# Mutating a minibinder against a SnoaL-like domain-containing protein

The target is a SnoaL-like domain-containing protein.

Target sequence: MSNPLLPVEKQFYAYNQHDLTAFVANFSDSFIAYRMPSTTPSLVGKQQLTDFYRTQRFNIPVLRAELISRSVLGNKVFDLETIHGLSDEPIESMAVFEVNDGLITTAWFYFK

Starting binder: LEGLNLDEYILSPELREYLEEILRQFKKVFDFMEESGELEIGEMTEEEKRQAFQFIEDIKRDYVAYIKELAEAAQ

A model of the two together, with the target as the first chain:
């Protein structure tokens, strides 16, 4: 049984360093993201992941994610976060990551 | 959660507290998922609502099974 926490911990650290290469390395080539409750993928594959974070996240110098809690169930990791620097007020969010073979293969994002 | 009653198990105080903490953590998870989805439900098709609801319910089912597994292993 692989440890689902490792790629999730690594992507969180890379996110706060705005290190795009290190961030993307934790995701599989088949990665799919959903912005819940939509059933239509918001990102498909590493190229879309890379383009999104390069242009909409890591281009913001003050961007920082604060981890409020991290819970694990099977191969899923549930990160409750507060995101600073993305808007005038901090944004509450949850990321649900599914990990297979040491890489994040699916993410479901919830925003308040 | 339906189907989960820790009183059905003989648990040490330490294990009971551990399981109760896990329950509190996942209540926050489920509440967040359900609350954030409410704002978009009004513009969703019935099939989209069903799929979004089912995703949460599948996680709850796996969660209940996990808690029961831990409690049963302590017997």
């Amino acid at each position: 049984m692989s440890n689902p926490l490792l790629p999730v911990e690594k992507q969180f650290y890379a996110y706060n360093q705005h290190d795009l290469t290190a961030f993307v390395a934790n995701f599989s080539d088949s990665f799919i993201a959903y912005r819940m409750p939509s059933t239509t993928p918001s990102l498909v594959g590493k190229q879309q992941l890379t383009d999104f974070y390069r242009t909409q996240r890591f281009n913001i110098p003050v961007l920082r994610a604060e981890l409020i809690s991290r819970s694990v169930l099977g191969n899923k990791v549930f990160d409750l976060e507060t995101i600073h620097g993305l808007s005038d007020e901090p944004i509450e969010s949850m990321a649900v990551f599914e990990v297979n073979d040491g890489l994040i293969t699916t993410a479901w994002f919830y925003f308040k | 959660l339906e189907g989960l009653n820790l009183d059905e198990y003989i648990l040490s105080p330490e294990l009971r507290e551990y399981l109760e903490e896990i329950l509190r953590q996942f209540k926050k998870v489920f509440d967040f998922m359900e609350e954030s989805g409410e704002l978009e439900i009004g513009e969703m098709t019935e099939e989209e609502k069903r799929q979004a609801f089912q995703f949460i319910e599948d996680i709850k089912r796996d969660y209940v099974a996990y808690i029961k597994e831990l409690a049963e292993a302590a017997q």

All structures and binding changes here come from a computational model assessing predicted interfaces, and none is measured.

## Step 1: Ser36 to Thr

The starting binder is our reference, the best design so far. Its Ser36, in helix 1, grazes target Tyr110, Phe111 and Lys112. Is mutating it to Thr likely to hurt the interaction?

Result: No, predicted binding stays about the same, and we keep the reference. Thr36 rests more fully against target Tyr110, but its extra methyl group seems to add too little to matter.

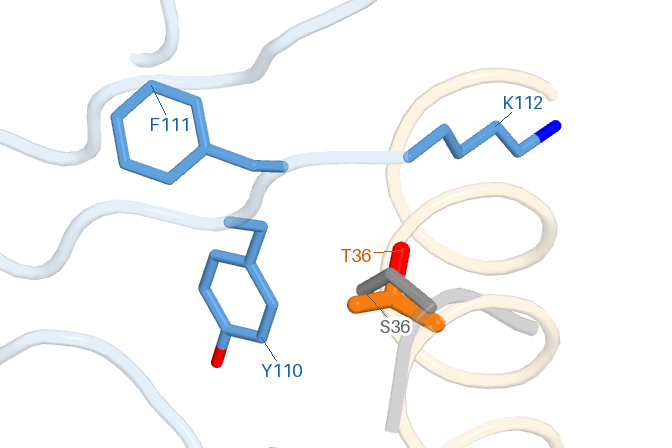
Binder Ser36 (gray) to Thr (orange), with target Tyr110, Phe111 and Lys112 in blue. Throughout, dashed lines are the polar contacts of just the one model drawn; only those that persist from model to model count as bonds in the text.

## Step 2: Phe32 to Tyr

Binder Phe32, in helix 1, nestles among target Leu80, Glu92, Ser93, Met94, Tyr110 and Lys112. Would you regret ordering the Tyr mutation?

Result: Probably, since predicted binding is far worse, and Phe32 stays. The model cannot place this variant on the target with confidence, so there are no new contacts to read. The added hydroxyl may lack room or a hydrogen-bond partner in a snug site.

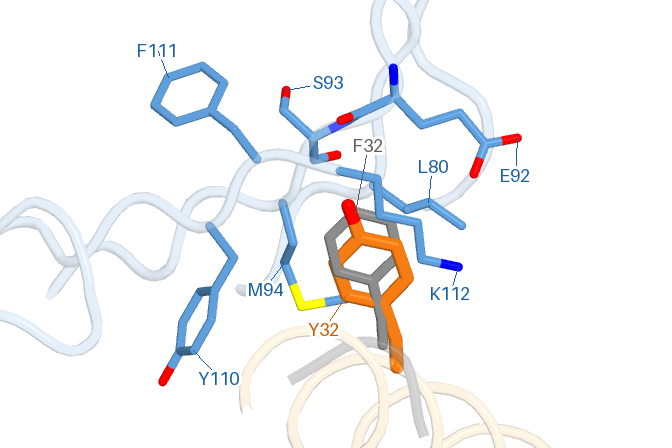
Binder Phe32 to Tyr, among target residues including Leu80, Met94 and Tyr110.

## Step 3: Gln25 to Arg

Binder Gln25, in helix 1, only just reaches target Ser71. What is the expected effect of mutating it to Arg?

Result: Essentially none is expected, and the reference stands. Arg25 makes the same faint contact, which suggests that its length and positive charge find little use at this edge of the interface.

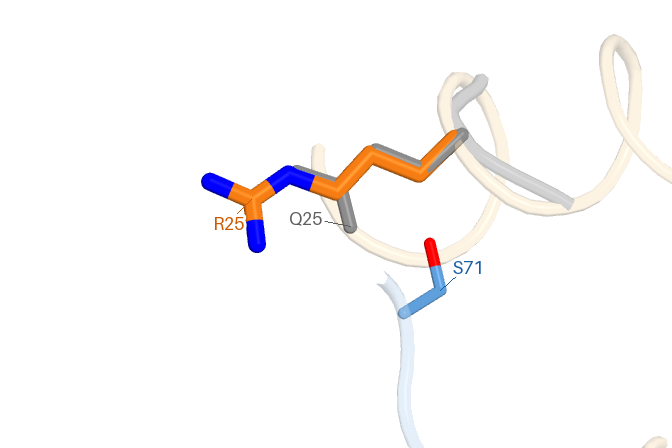
Binder Gln25 to Arg, beside target Ser71.

## Step 4: Arg61 to Gln

Binder Arg61, in helix 2, has no lasting contact with the target. Where would you sort its mutation to Gln: stronger, weaker or no change?

Result: No change is predicted, so Arg61 remains. Gln61 also stays clear of the target. Elsewhere, binder Gln25 gains a hydrogen bond to target Ser71, with no evident benefit.

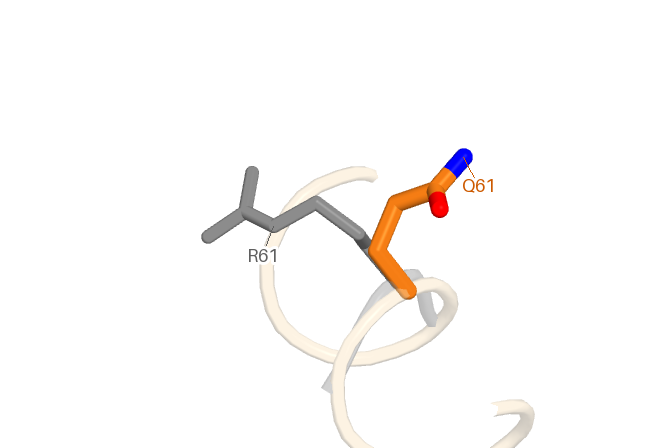
Binder Arg61 to Gln, with no target residue near enough to draw.

## Step 5: Ile59 to Tyr

Binder Ile59, in helix 2, lies against target Phe78. Is it true that mutating it to Tyr leaves binding unaffected?

Result: No, predicted binding drops sharply, and we keep Ile59. Tyr59 meets target Lys76 as well as Phe78. Binder Met33 also reaches target Phe78, binder Leu39 reaches target Lys112, and binder Ser36 hydrogen-bonds to the backbone of target Phe111.

These gains do not explain the drop. One possibility is that a large ring with a polar tip fits poorly where a compact hydrophobic side chain sits well.

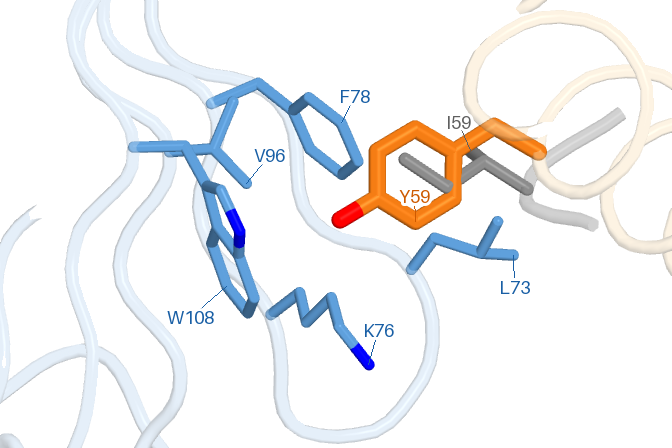
Binder Ile59 to Tyr, with target Leu73, Lys76, Phe78, Val96 and Trp108.

## Step 6: Gln51 to His

Binder Gln51, in helix 2, rests on Thr39 in a target loop. Does mutating it to His tend to improve or spoil binding?

Result: It improves predicted binding, and this variant becomes the reference. His51 keeps target Thr39 and adds target Met36, perhaps because a flat ring offers the loop a broader surface than a flexible amide does.

Helix 1 may contribute too. Binder Phe26 gains target Val72, binder Met33 gains target Phe78, and binder Ser36 hydrogen-bonds to the backbone of target Phe111.

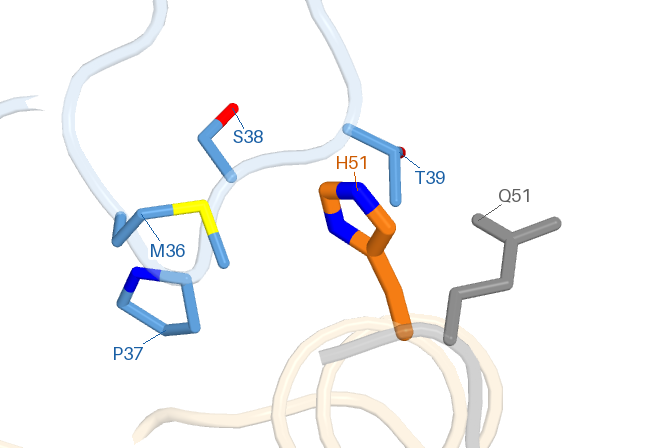
Binder Gln51 to His, with target Met36, Pro37, Ser38 and Thr39.

## Step 7: Tyr63 to Leu

Binder Tyr63, in helix 2, makes only glancing contact with target Leu73. Is mutating it to Leu likely to hurt the interaction?

Result: No, it is predicted to help, and Leu63 joins His51 in the reference. The new side chain settles against target Leu73. Although smaller than Tyr, a branched aliphatic residue probably matches this hydrophobic spot more closely.

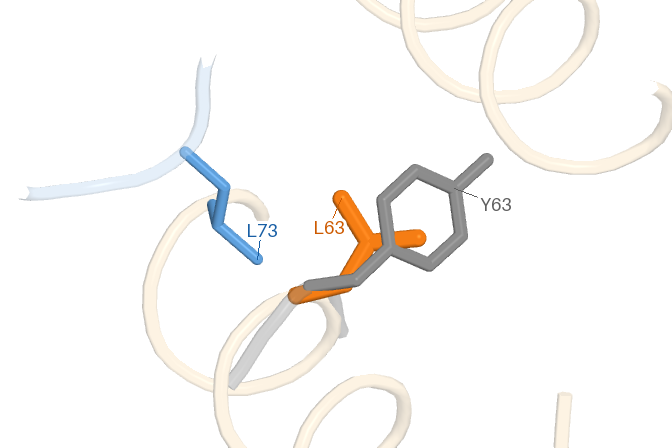
Binder Tyr63 to Leu, beside target Leu73.

## Step 8: Gly37 to Leu

Binder Gly37, in helix 1, makes no consistent contact with the target. Would you regret ordering the Leu mutation?

Result: No, modelled binding improves, and Leu37 enters the reference. It lies against target Pro37 and Tyr110, probably filling space that Gly leaves empty. Leu also favors a helix more than Gly does.

Other contacts shift. Binder Glu35 now leans on target Lys112, and binder Phe55 on target Lys76. Binder Glu47 loses target Thr39, while binder His51 and Phe55 both lose target Met36.

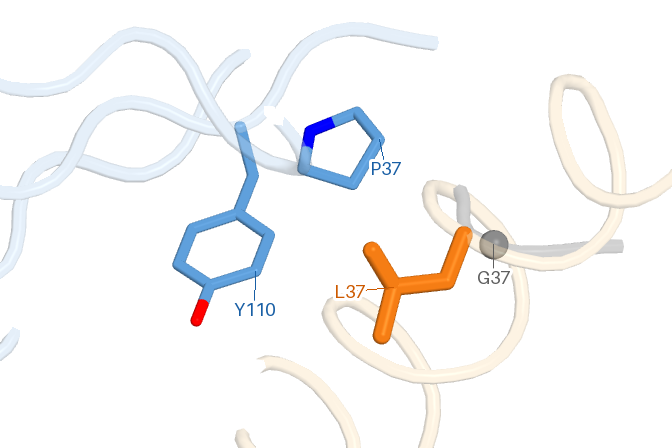
Binder Gly37 to Leu, with target Pro37 and Tyr110.

## Step 9: Phe26 to Val

Binder Phe26, in helix 1, covers the target strand residues Ser71, Val72, Leu73 and Phe78. What effect would you expect from mutating it to Val?

Result: Binding is expected to diminish, so Phe26 stays. Val26 has no stable contact with the target, and binder Met33 loses target Met94. Val is hydrophobic too, but it appears too short to reach the surface that the ring covers.

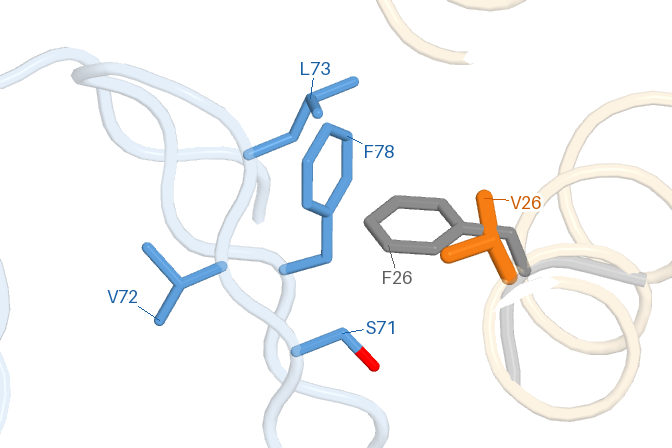
Binder Phe26 to Val, with target Ser71, Val72, Leu73 and Phe78.

## Step 10: Leu37 to Ala

Binder Leu37, in helix 1, contacts target Pro37 and Tyr110. Does its mutation to Ala belong under stronger, weaker or no change?

Result: Weaker, by prediction, and the reference keeps Leu37. Ala37 holds neither contact, and binder Met33 loses target Phe78 and Met94. New contacts from binder Ala52 to target Pro37 and from binder Phe55 to target Tyr110 do not compensate.

Since Ala also favors helices, the advantage of Leu over both Gly and Ala probably lies mainly in its hydrophobic reach.

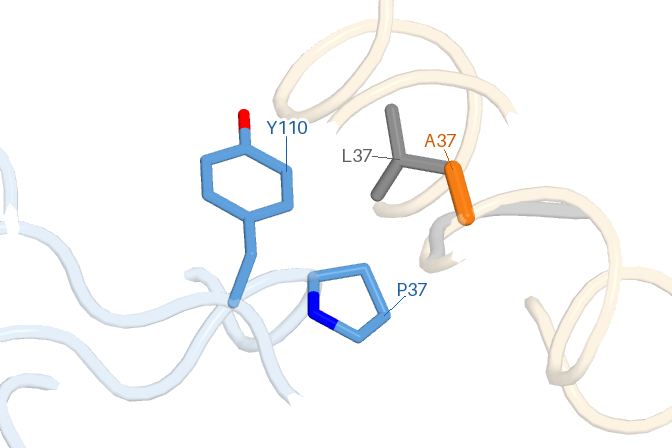
Binder Leu37 to Ala, with target Pro37 and Tyr110.

## Step 11: Glu40 to Leu

Binder Glu40, in helix 1, leans on target Pro37. Would mutating it to Leu leave binding unaffected?

Result: Yes, predicted binding is essentially unaffected, and Glu40 remains. Leu40 only brushes target Met36 and Pro37, while binder Ala52 picks up contact with that proline. The small loss and gain may cancel.

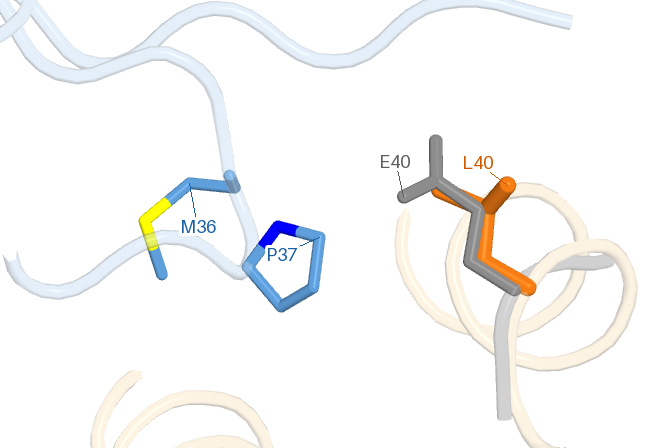
Binder Glu40 to Leu, with target Met36 and Pro37.

## Step 12: Gln25 to Arg

In the current reference, Gln25 of helix 1 still skims target Ser71. Does the Arg mutation improve or spoil binding in this setting?

Result: It seems to do neither in the model, and we keep Gln25. Arg25 now extends to target Ser69 and Arg70 as well as Ser71, but these contacts are probably too light to count.

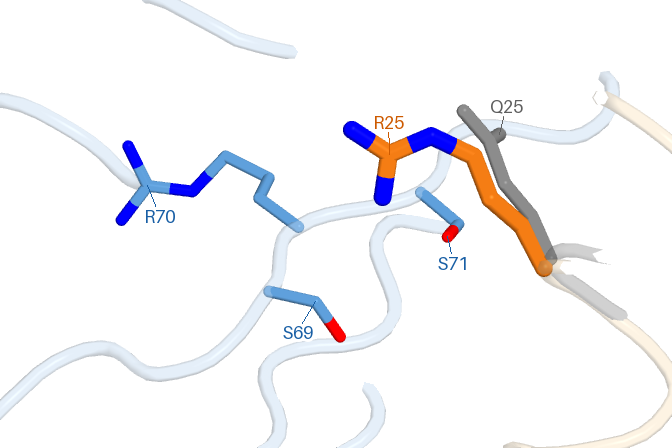
Binder Gln25 to Arg, with target Ser69, Arg70 and Ser71.

## Step 13: Asp62 to Leu

Binder Asp62, in helix 2, sits just within reach of target Leu73. Is mutating it to Leu likely to harm the interaction?

Result: No, the computed interaction stays about the same, and the reference is unchanged. Leu62 also merely grazes target Leu73. Matching a hydrophobic neighbor seems to bring little unless the side chains come close together.

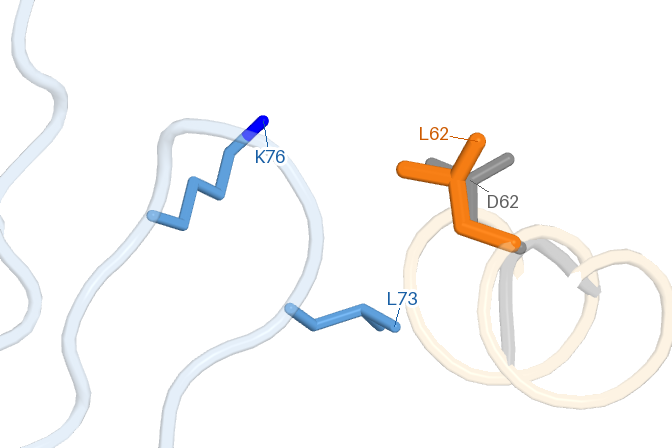
Binder Asp62 to Leu, with target Leu73 and Lys76.

## Step 14: Ser36 to Ala

Binder Ser36, in helix 1, now rests on target Tyr110 and hydrogen-bonds to the backbone of target Phe111. Is the Ala mutation one you would regret ordering?

Result: Not really, as predicted binding is about unchanged, though Ser36 stays in the reference. Ala36 keeps target Tyr110 but has no hydroxyl for the hydrogen bond. That bond may be worth little overall, because both partners could otherwise bond to water.

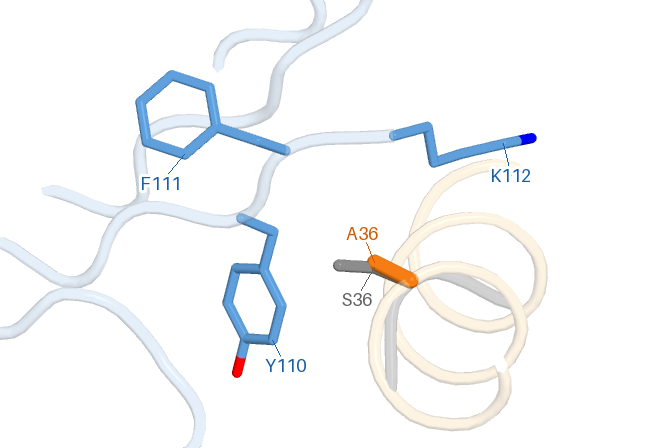
Binder Ser36 to Ala, with target Tyr110, Phe111 and Lys112.

## Step 15: Val29 to Ile

Binder Val29, in helix 1, sits against target Phe78 and Met94. What should we expect from mutating it to Ile?

Result: No real effect is expected, so Val29 remains. Ile29 meets the same residues, while binder Phe26 loses target Val72. The site appears to accept a slightly larger branched side chain without rewarding it.

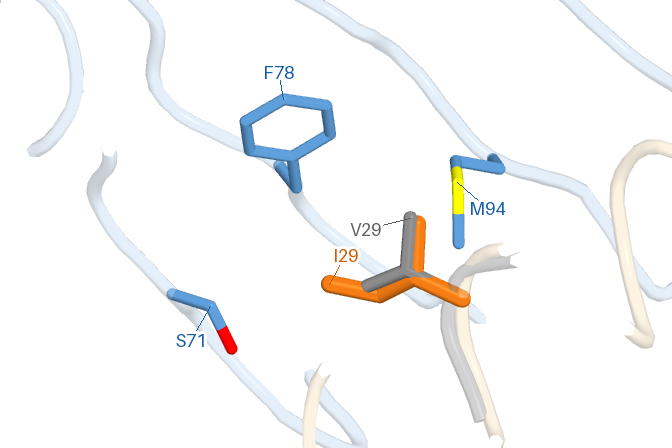
Binder Val29 to Ile, with target Ser71, Phe78 and Met94.

## Step 16: Phe32 to Pro

Binder Phe32, in helix 1, is surrounded by target Leu80, Glu92, Ser93, Met94, Tyr110 and Lys112. Which bin fits its mutation to Pro: stronger, weaker or no change?

Result: The prediction is a weaker binder, and Phe32 is retained. The binder adopts a different pose, with Pro32 against target Phe78. Losing the aromatic ring probably empties its site, and Pro may also distort the helix because it lacks a backbone hydrogen-bond donor.

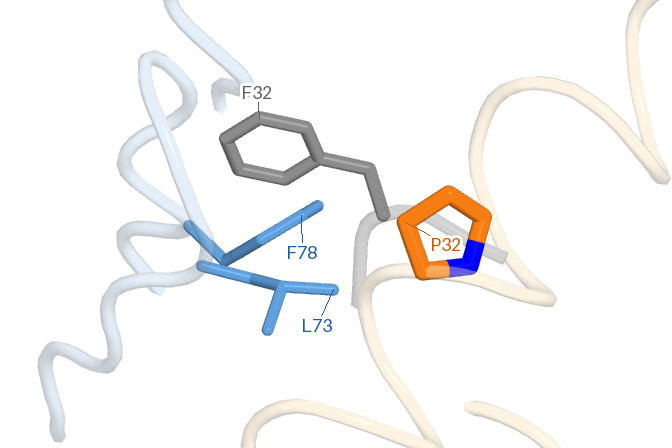
Binder Phe32 to Pro, with target Leu73 and Phe78 and the reference binder overlaid on the variant's pose.

## Step 17: Glu48 to Leu

Binder Glu48, in helix 2, lies along target Pro37 and Ser38. Is it true that mutating it to Leu makes no difference to binding?

Result: Yes, essentially none is predicted, and we keep Glu48. Leu48 holds only target Pro37, while binder Met33 loses target Phe78 and binder Phe55 loses target Lys76. The negative charge does not seem essential here.

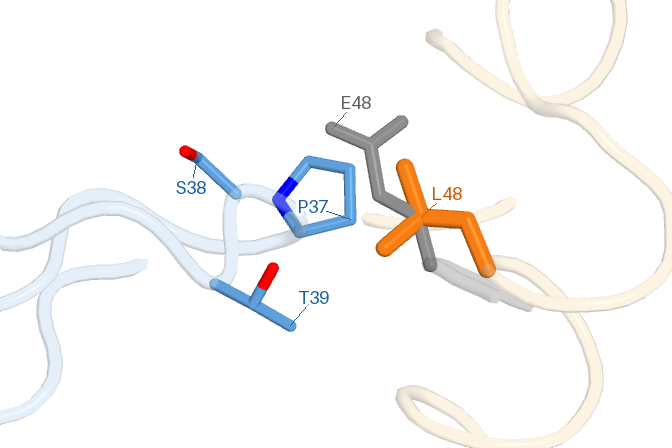
Binder Glu48 to Leu, with target Pro37, Ser38 and Thr39.

## Step 18: Ser36 to Leu

Binder Ser36, in helix 1, contacts target Tyr110 and hydrogen-bonds to the target backbone at Phe111. Does mutating it to Leu tend to improve or spoil binding?

Result: Neither, according to the prediction, so the reference stands. Leu36 spreads across target Tyr110, Phe111 and Lys112, without the hydrogen bond. Meanwhile binder Leu37 loses target Pro37 and Tyr110, and binder Leu39 loses target Lys112. The larger residue seems to gain contact at its neighbors' expense.

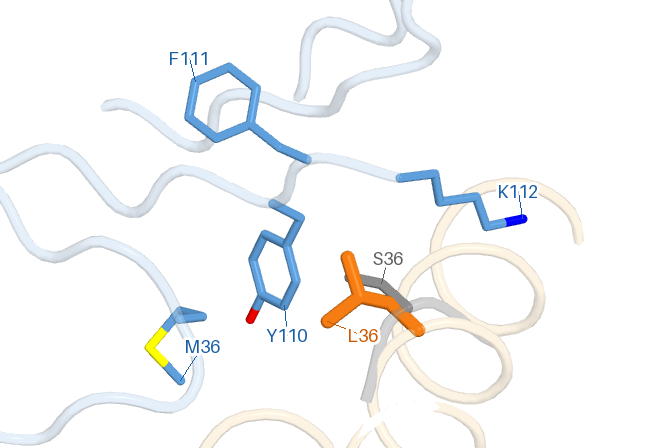
Binder Ser36 to Leu, with target Met36, Tyr110, Phe111 and Lys112.

## Step 19: Ala52 to Ser

Binder Ala52, in helix 2, lightly touches target Met36 and Pro37. Is mutating it to Ser likely to hurt the interaction?

Result: No, modelled binding is about the same, and Ala52 stays. Ser52 touches the same residues just as lightly, so its hydroxyl probably neither finds a partner nor gets in the way.

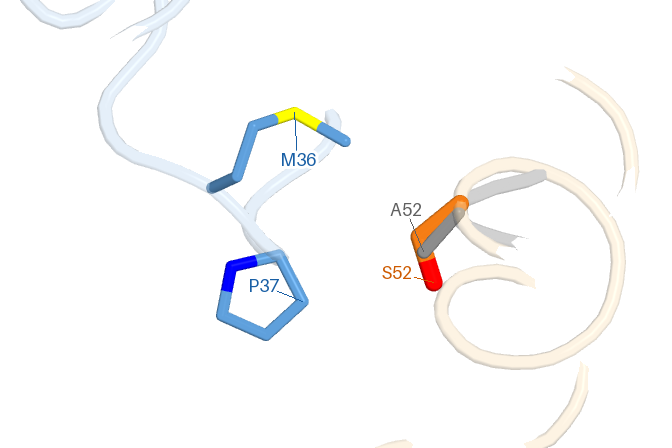
Binder Ala52 to Ser, with target Met36 and Pro37.

## The design with Gln51 to His, Tyr63 to Leu and Gly37 to Leu

The best design overall is the reference from step 8. It carries these three mutations and is predicted to bind far better than the starting binder, with a confidently modelled interface.

Final binder: LEGLNLDEYILSPELREYLEEILRQFKKVFDFMEESLELEIGEMTEEEKRHAFQFIEDIKRDLVAYIKELAEAAQ

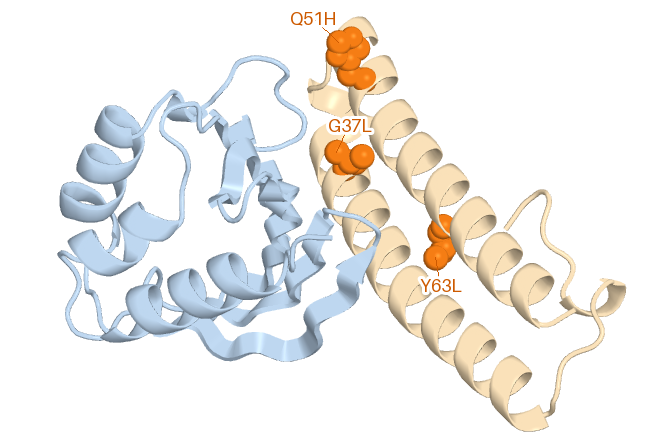
The final complex, with the target in pale blue, the binder in pale orange, and binder Leu37, His51 and Leu63 as orange spheres.

## What this target wants from a binder

The predictions favor a closely fitted hydrophobic face laid across the target's strands. In helix 1, they favor Phe at binder position 32, beside target Leu80, Met94 and Tyr110, and Phe at position 26, over target Ser71, Val72, Leu73 and Phe78. Binder Val29 and Met33 cover target Phe78 and Met94, with Ile about as good at 29. In helix 2, aliphatic side chains fare better than Tyr at two places: binder Ile59 on target Phe78 and binder Leu63 on target Leu73.

Toward the target loop, the predictions favor Leu at binder position 37, long enough to span target Pro37 and Tyr110, and His at position 51, against target Thr39. The modelled interface also includes binder Phe55 on target Lys76 and Trp108, binder Tyr66 on target Leu73, and a salt bridge from binder Glu35 to target Lys112, though no step tests these. Binder positions 25, 36, 40, 48, 52, 61 and 62 tolerate the mutations tried, without predicted gain.

The predictions argue against Tyr or Pro at binder position 32, Tyr at 59, and shrinking Phe26 or Leu37. Extra contacts alone are an unreliable guide, and the favored side chains appear to be those whose size and shape suit their site.